# Designing an antibody Fv against a HicB family antitoxin

This site poses a problem of mixed chemistry: acidic side chains, which are costly to bury without a partner, lie among nonpolar groups on strands, loops and a helical face. The target is a type II toxin-antitoxin system HicB family antitoxin from Pseudomonadota. All structures and binding outcomes here come from computation, not experiment.

Target sequence: MMFDYPVTLTPDDGTVLVTFADVPEAITFGADEEEALLNAIDALETGLSFYIDARKPLPAASEPAAG

Starting Fv: VH: QVQLVQSGAEVKKPGASVKVSCKASGYTFTRYFLSWVRQAPGQGLEWMGWINPSRGYSSYNQKLQGRVTMTTDTSTSTAYMELRSLRSDDTAVYYCARGLGRSPHILEYWGQGTLVTVSS VL: DIVMTQSPDSLAVSLGERATINCKSSQSYLDSGGMENFVTWYQQKPGQPPKLLIYWNSARASGVPDRFSGSGSGTDFTLTISSLQAEDVAVYYCQSFYLKSLTFGQGTKLEIK

A model of the two together, with the target as the first chain:
């Protein structure tokens, strides 16, 4: 199963905030959009590992916001 | 083994500056955020700020009124915290701490602490 | 400005009994910024740095015994030690985050009764 969770990138005073509506544990920052997306992959994997380690169902993925 | 080893204790006079170092080992230095937290004697924890070593961006506690600067040297895997215009109420143990994963919000590994004493 | 308030400030519990420490955020981050509130718990013994216990309200850090558990949501959070042991004597801190900022509670001193 590919990780297909929508990501939100929000400019925040010289950095880019990364959030996932479906995985609220996965929060990080990047210096720009490129770094933010790289950090987003790691943050999502770390957030999802919490569910796996706790033997919880993975969060359901939402539709992309633009859609 | 992740280790954060801090520089030794310092005694300073009011108005001076102090620069505390935190040498990291056991992990890829540029992949994790580092935070600085201080604790006055007999008191609780106060967050000072964090820095990402990859690009050097940071966030500071506004209560420190711009007196703090955090930097890193990626060639030596060392973080620095400089506190300027010291006052007696800056007397505290200063800790560096590494974030969990790619996030500054959860402080997973902590240095041993550095006592900074500010007195006349 | 977010304030994290712990209760009680100090607590005495008999060995083998349940200890409960509460932490309350002055604001809901979901209401003000659309982010869920998450709390991290740390243990600090005299002369030592803090040690991570619980993160994301309920995730137990590596090596932390099962007797430690975290719960809560919204603005109200709880750390529970199900059967207190002598080595659990420490000061406990809750910590929240919002965007770029971290905030600690004032601490709760736990003693053996």
């Amino acid at each position: 199963m590919m990780f297909d969770y929508p990501v939100t990138l929000t400019p925040d005073d010289g950095t880019v905030l990364v959030t996932f509506a479906d995985v609220p544990e996965a929060i990080t920052f990047g210096a720009d959009e490129e770094e933010a997306l790289l950090n987003a992959i790691d943050a999502l994997e770390t957030g999802l590992s919490f569910y796996i380690d706790a033997r919880k169902p993975l969060p359901a993925a939402s539709e992309p916001a633009a859609g | 083994q992740v280790q954060l080893v801090q520089s030794g204790a310092e005694v300073k006079k009011p108005g001076a500056s102090v620069k505390v170092s935190c040498k990291a080992s056991g992990y890829t230095f540029t992949r994790y955020f580092l935070s600085w937290v201080r604790q006055a004697p007999g008191q609780g924890l106060e967050w000072m700020g964090w820095i990402n070593p990859s690009r050097g961006y940071s966030s500071y506690n506004q209560k420190l009124q711009g007196r703090v600067t955090m930097t890193t040297d990626t060639s030596t895997s060392t973080a620095y915290m400089e506190l300027r215009s010291l006052r007696s109420d800056d007397t505290a143990v200063y800790y560096c701490a590494r974030g969990l994963g790619r996030s500054p919000h959860i402080l997973e590994y902590w240095g041993q602490g550095t006592l900074v004493t500010v007195s006349s | 400005d977010i304030v994290m308030t712990q209760s009680p400030d100090s607590l005495a519990v008999s060995l083998g009994e349940r200890a409960t420490i509460n932490c309350k955020s002055s604001q809901s981050y979901l209401d003000s910024g659309g982010m869920e509130n998450f709390v991290t718990w740390y243990q600090q013994k005299p002369g030592q740095p803090p040690k991570l216990l619980i993160y994301w309200n309920s995730a137990r850090a590596s090596g932390v015994p099962d007797r430690f558990s975290g719960s809560g949501s919204g603005t109200d959070f709880t750390l529970t030690i199900s059967s207190l042991q002598a080595e659990d004597v420490a000061v406990y801190y809750c910590q929240s985050f919002y965007l770029k900022s971290l905030t600690f509670g004032q601490g709760t001193k736990l003693e053996i009764k």

Binder residues carry H: (heavy chain) or L: (light chain), numbered sequentially along each chain; target residues have no prefix. Each candidate is built on and compared with the current lead, initially the starting Fv.

## 1. H:Ser103Glu and L:Phe38Tyr

H:Ser103 in CDR-H3 only grazes Ile27 and Thr28, while L:Phe38 in CDR-L1 rests on Pro24 and Glu25. Together the mutations are predicted to destabilize the complex and are dropped.

The glutamate hydrogen-bonds to the Ile27 backbone and the tyrosine to Glu25, but H:Ser54 and H:Tyr57 lose their hydrogen bonds to Glu35. Those losses, or added negative charge near an acidic surface, may outweigh the gains.

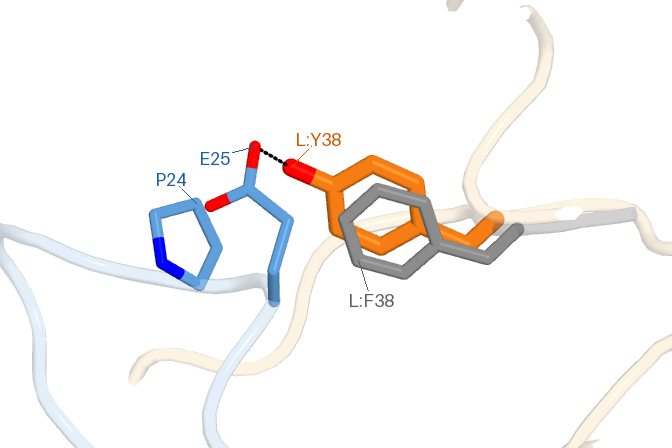
L:Phe38Tyr beside Pro24 and Glu25, with the old side chain gray, the new one orange and target residues blue. The close-ups each come from a single predicted structure, whose polar contacts are dashed; a bond that most other predictions lack is treated as absent in the text.

## 2. H:Tyr57Leu and H:Ser103Thr

H:Tyr57 in CDR-H2 lies against Thr15, Gly30, Ala31 and Glu35, hydrogen-bonding to Glu35 and the Phe29 backbone; H:Ser103 is scarcely engaged. The modelled interface is about as good as before, and the current lead stays.

Leucine gives up the hydrogen bonds but packs against Thr15, Phe29, Gly30 and Ala31, which may compensate. Threonine makes as little contact as serine.

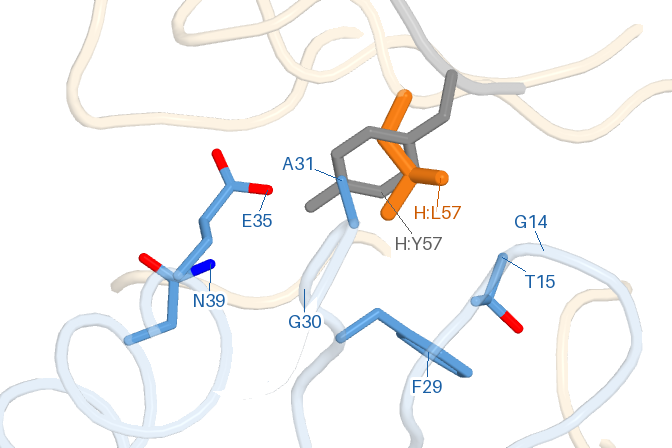
H:Tyr57Leu near Thr15, Phe29, Gly30, Ala31 and Glu35.

## 3. H:Ser103Pro and L:Glu36Leu

H:Ser103 sits loosely by Ile27 and Thr28, and L:Glu36 in CDR-L1 touches Pro24. This pair is expected to hurt binding and is set aside.

Both replacements keep the old contacts, while L:Lys100 loses a hydrogen bond to the Asp13 backbone. Proline may strain the loop, but the contacts offer no clear explanation.

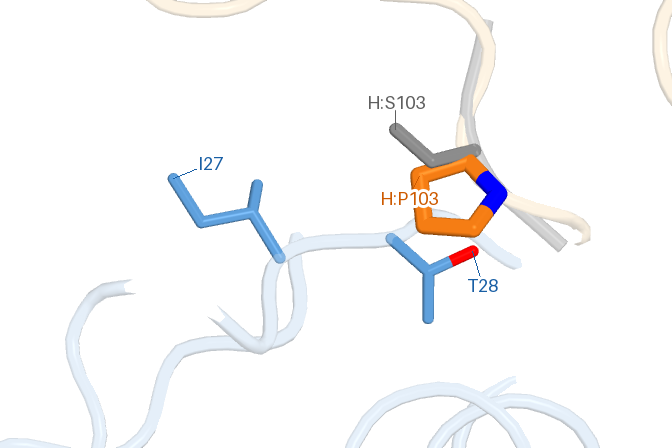
H:Ser103Pro next to Ile27 and Thr28.

## 4. H:Arg55Phe and H:Pro104Phe

H:Arg55 in CDR-H2 forms a salt bridge with Asp32 and leans on Ala31 and Glu35; H:Pro104 in CDR-H3 meets Phe29. By the model, this candidate is far less likely to bind, so it is discarded.

No reliable bound arrangement emerges. Removing the partner of Asp32 or replacing a compact, loop-shaping proline with a bulky ring could each be responsible.

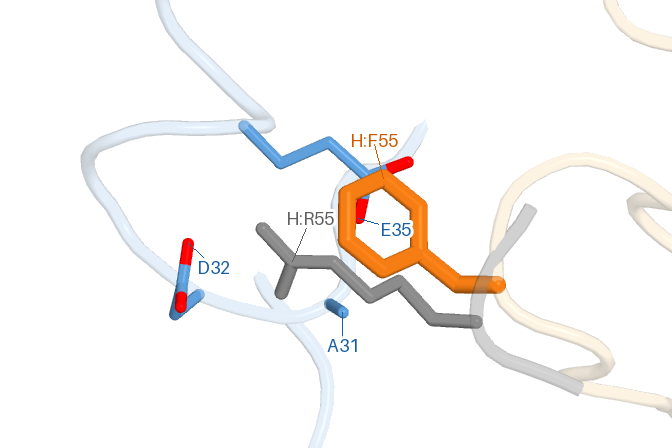
H:Arg55Phe with Ala31, Asp32 and Glu35.

## 5. H:Asn52Leu and H:Arg102Tyr

H:Asn52 in CDR-H2 just reaches Glu35. H:Arg102 in CDR-H3 pairs with Asp42, hydrogen-bonds to Asn39 and uses its backbone to hydrogen-bond to Thr28. The modelled interface deteriorates sharply, and neither mutation is kept.

The Fv finds no convincing placement. Tyrosine may fit poorly here, or leucine may disturb CDR-H2; the pair cannot separate these possibilities.

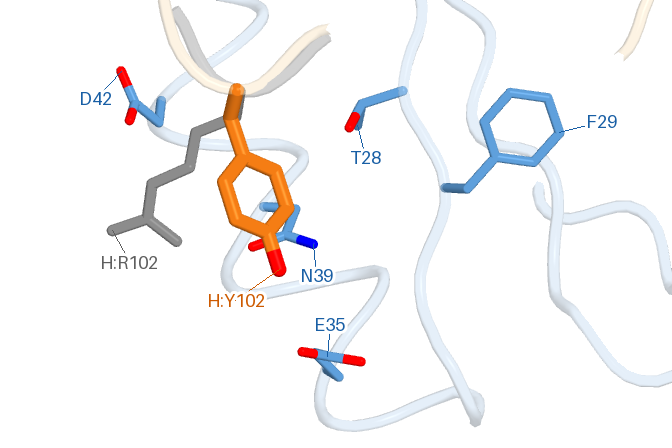
H:Arg102Tyr laid onto the earlier design's pose, near Thr28, Asn39 and Asp42.

## 6. H:Trp50Ile and L:Lys100Ser

H:Trp50 in CDR-H2 packs against Phe29. L:Lys100 in CDR-L3 also touches that ring and hydrogen-bonds to Thr15 and the backbones of Asp12 and Asp13. The mutations are predicted to destabilize the complex, leaving the current lead in place.

Isoleucine still touches Phe29, but serine seems too short to replace lysine's hydrogen bonds. The salt bridge from H:Arg55 to Asp32 also disappears, suggesting a wider loosening.

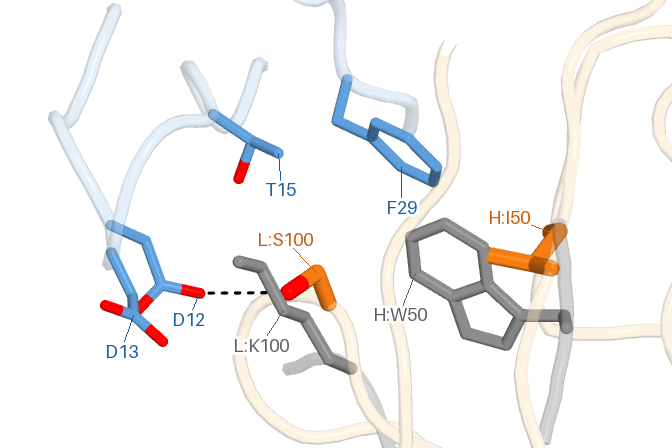
L:Lys100Ser and H:Trp50Ile with Asp12, Asp13, Thr15 and Phe29.

## 7. H:Arg102Thr and L:Met35Gln

H:Arg102 engages Thr28, Asn39 and Asp42, and L:Met35 in CDR-L1 rests on Ile27. The modelled interface improves, and both mutations enter the current lead.

Threonine retains the backbone hydrogen bond to Thr28 and packing on Asp42, without the salt bridge or the hydrogen bond to Asn39. Glutamine still touches Ile27. The contacts do not explain the gain, and neither mutation can take sole credit, but this salt bridge appears dispensable.

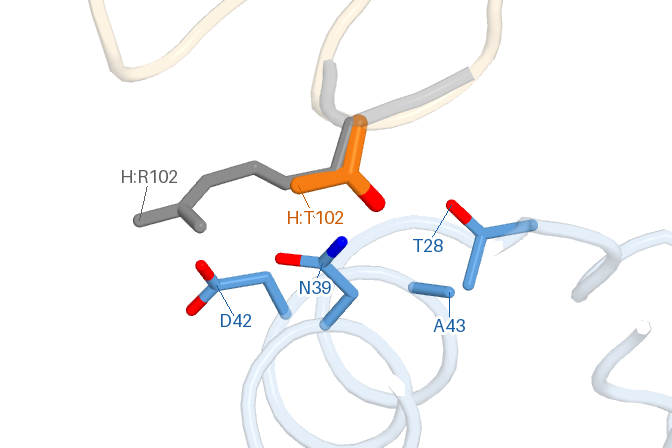
H:Arg102Thr among Thr28, Asn39, Asp42 and Ala43.

## 8. H:Ser103Phe

H:Ser103 has only a glancing contact with Ile27. The mutation is predicted to stabilize the complex and is carried forward.

The ring reaches Ala26 and Ile27 in a target loop and Ala43 and Thr46 on the helical face. As the only mutation, it accounts for the gain, probably by burying nonpolar surface that serine, threonine and proline cannot reach.

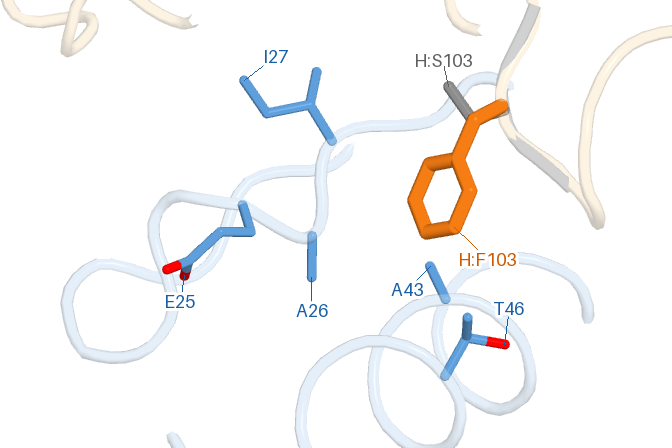
H:Ser103Phe with Ala26, Ile27, Ala43 and Thr46.

## 9. H:Thr102Tyr and H:Phe103Lys

H:Thr102 contacts Thr28, Asn39 and Asp42, while H:Phe103 spans the gap between target loop and helix. Binding is expected to suffer greatly, so the current lead stands.

The model yields no dependable complex. Lysine would put a charge into a largely nonpolar space. Tyrosine at heavy position 102 again accompanies a severe setback, though again alongside another mutation.

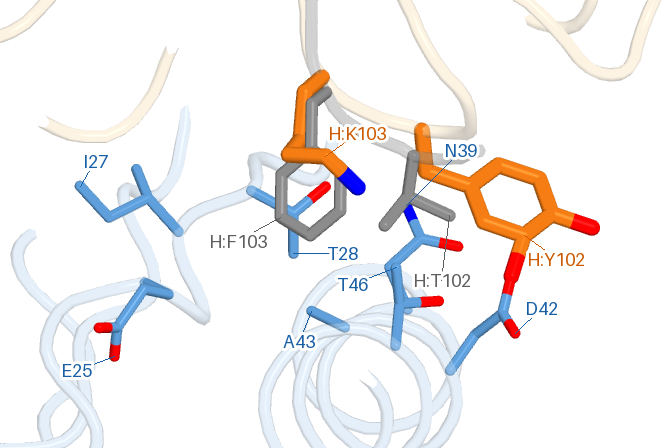
H:Thr102Tyr and H:Phe103Lys near Ile27, Thr28, Asp42, Ala43 and Thr46.

## 10. H:Gly99Ala and L:Ala59Phe

H:Gly99 in CDR-H3 has no consistent target contact, and L:Ala59 in CDR-L2 touches Phe50. The model finds this candidate more likely to bind, making it the current lead.

The new ring covers Phe50, Tyr51, Ala54 and Lys56. H:Leu100 and H:Phe103 also reach Phe50, although H:Phe103 leaves Ile27. A larger hydrophobic cluster is the likely reason; H:Ala99 makes no steady contact but could contribute by shaping its loop.

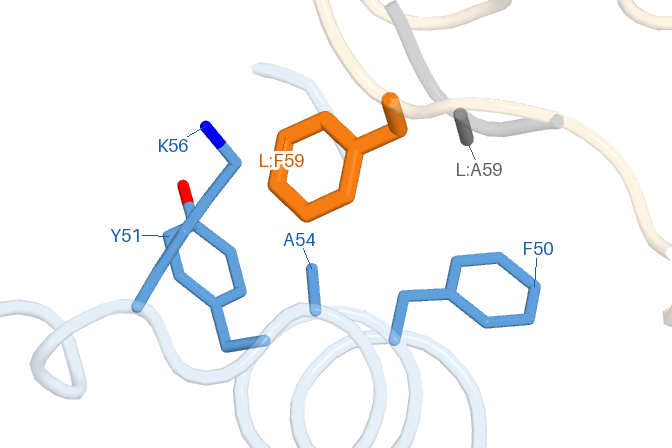
L:Ala59Phe against Phe50, Tyr51, Ala54 and Lys56.

## 11. H:Tyr57Leu and L:Phe97Thr

H:Tyr57 packs around Phe29 and hydrogen-bonds to its backbone and to Glu35; L:Phe97 in CDR-L3 touches Ile27. Predicted stability is essentially unchanged, and the pair is not adopted.

Leucine again preserves most packing without the hydrogen bonds, and threonine loses steady contact with the target. New interactions, including a salt bridge from H:Arg55 to Glu34, may offset these losses.

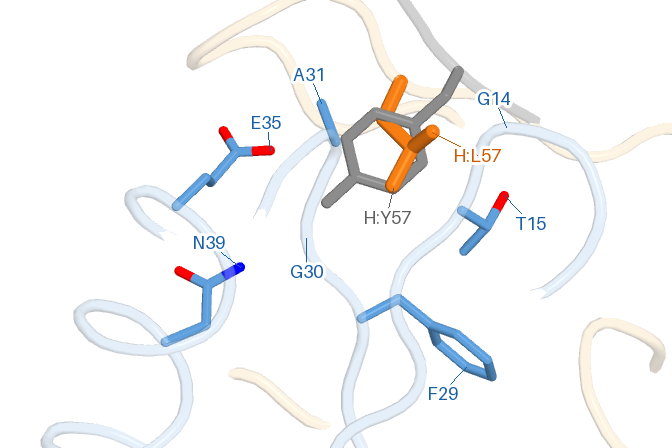
H:Tyr57Leu beside Thr15, Phe29, Gly30, Ala31 and Glu35.

## 12. H:Thr102His

H:Thr102 hydrogen-bonds through its backbone to Thr28 and rests against Asp42. The swap is expected neither to help nor to hurt appreciably, so threonine remains.

Histidine reproduces both contacts. A backbone hydrogen bond needs no particular side chain, which may explain the tolerance.

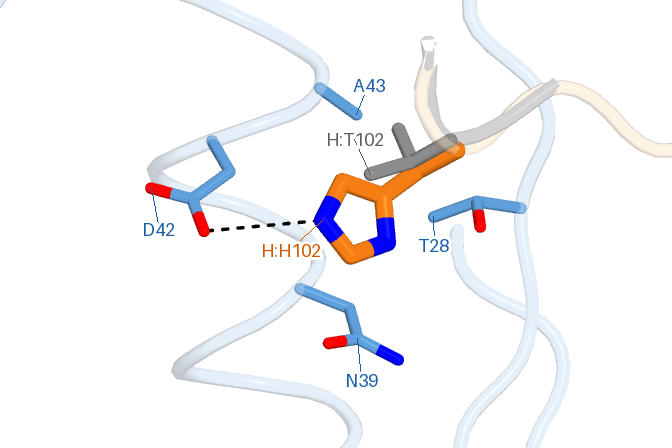
H:Thr102His with Thr28, Asn39, Asp42 and Ala43.

## 13. H:Trp50Tyr

H:Trp50 lies against Phe29 on a target strand. With tyrosine there, the modelled interface deteriorates, and tryptophan is retained.

Tyrosine still meets Phe29, while H:Tyr57 loses its hydrogen bond to Glu35. Since leucine does without that bond, the better explanation may be that tryptophan fills this space more fully than either tyrosine or isoleucine.

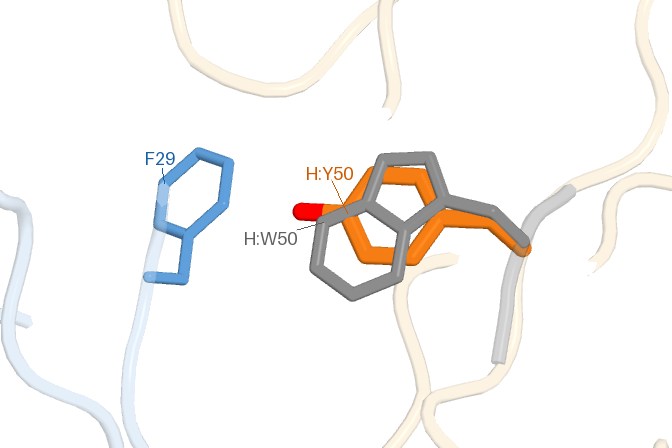
H:Trp50Tyr next to Phe29.

## 14. H:Asn52Ser and L:Phe59Ala

H:Asn52 now lacks steady target contact, whereas L:Phe59 covers Phe50, Tyr51, Ala54 and Lys56. The pair is predicted to destabilize the complex severely and is rejected.

Alanine keeps only Phe50, and H:Leu100 loses contact with that ring. This supports a role for L:Phe59, but serine, which brushes Glu35, may share the blame: H:Phe33 and H:Tyr57 also stop packing on Phe29.

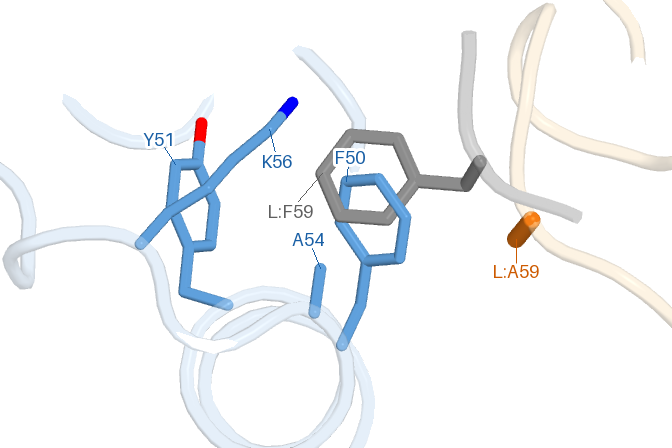
L:Phe59Ala with Phe50, Tyr51, Ala54 and Lys56.

## 15. H:Thr102Ile and H:Phe103Arg

H:Thr102 contacts Thr28 and Asp42, and H:Phe103 nestles among Ala26, Ala43, Thr46, Gly47 and Phe50. This candidate is much less likely to bind, by the model, and is not kept.

Isoleucine preserves the backbone hydrogen bond and broadens its packing, but arginine touches only Thr46. Losing the ring's nonpolar contacts is the likelier cause, consistent with the lysine candidate.

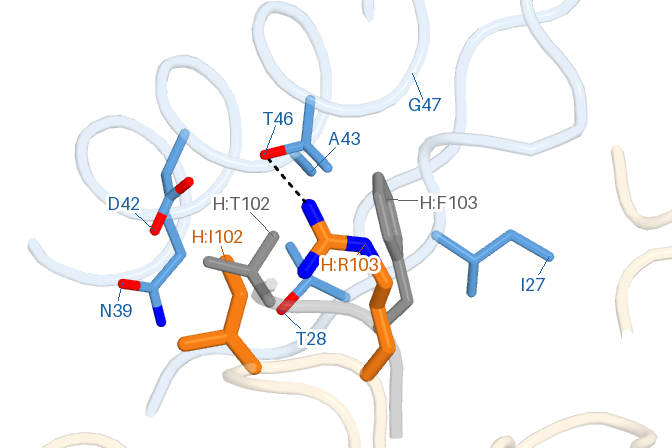
H:Thr102Ile and H:Phe103Arg near Thr28, Asp42, Ala43, Thr46 and Gly47.

## The resulting design

Candidate 10 is the best overall, carrying H:Gly99Ala, H:Arg102Thr, H:Ser103Phe, L:Met35Gln and L:Ala59Phe. It is predicted to bind far better than the starting Fv, with a confidently modelled interface.

Final Fv: VH: QVQLVQSGAEVKKPGASVKVSCKASGYTFTRYFLSWVRQAPGQGLEWMGWINPSRGYSSYNQKLQGRVTMTTDTSTSTAYMELRSLRSDDTAVYYCARALGTFPHILEYWGQGTLVTVSS VL: DIVMTQSPDSLAVSLGERATINCKSSQSYLDSGGQENFVTWYQQKPGQPPKLLIYWNSFRASGVPDRFSGSGSGTDFTLTISSLQAEDVAVYYCQSFYLKSLTFGQGTKLEIK

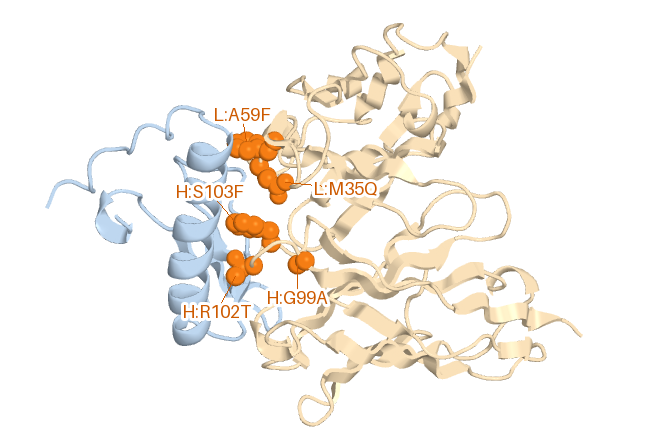
The whole final complex, with the target pale blue, the binder pale orange and side chains that differ from the start as orange spheres.

## What this target wants

The predictions favor aromatic coverage of the helical face around Phe50. H:Phe103, reaching Ala26, Ala43, Thr46 and Phe50, has the clearest support. L:Phe59 extends the cluster toward Tyr51 and Ala54, alongside L:Trp56 and H:Leu100, though it is only tested in pairs. At Phe29, the model prefers the large ring of H:Trp50.

Polar contacts appear more selective in value. The favored design keeps L:Lys100 by Asp12 and Thr15, H:Arg55 by Asp32, and the backbone hydrogen bond from heavy position 102 to Thr28. That position accepts threonine or histidine, and heavy position 57 appears to accept tyrosine or leucine.

The predictions argue against smaller residues at heavy position 50. With the caveat of paired mutations, they also disfavor charge or proline at heavy 103, tyrosine at heavy 102, replacing H:Asn52 or H:Pro104, and shortening L:Phe59 or L:Lys100. Despite the target's many acidic residues, the modelled interface gains more evidently from well-placed nonpolar packing than from added positive charge.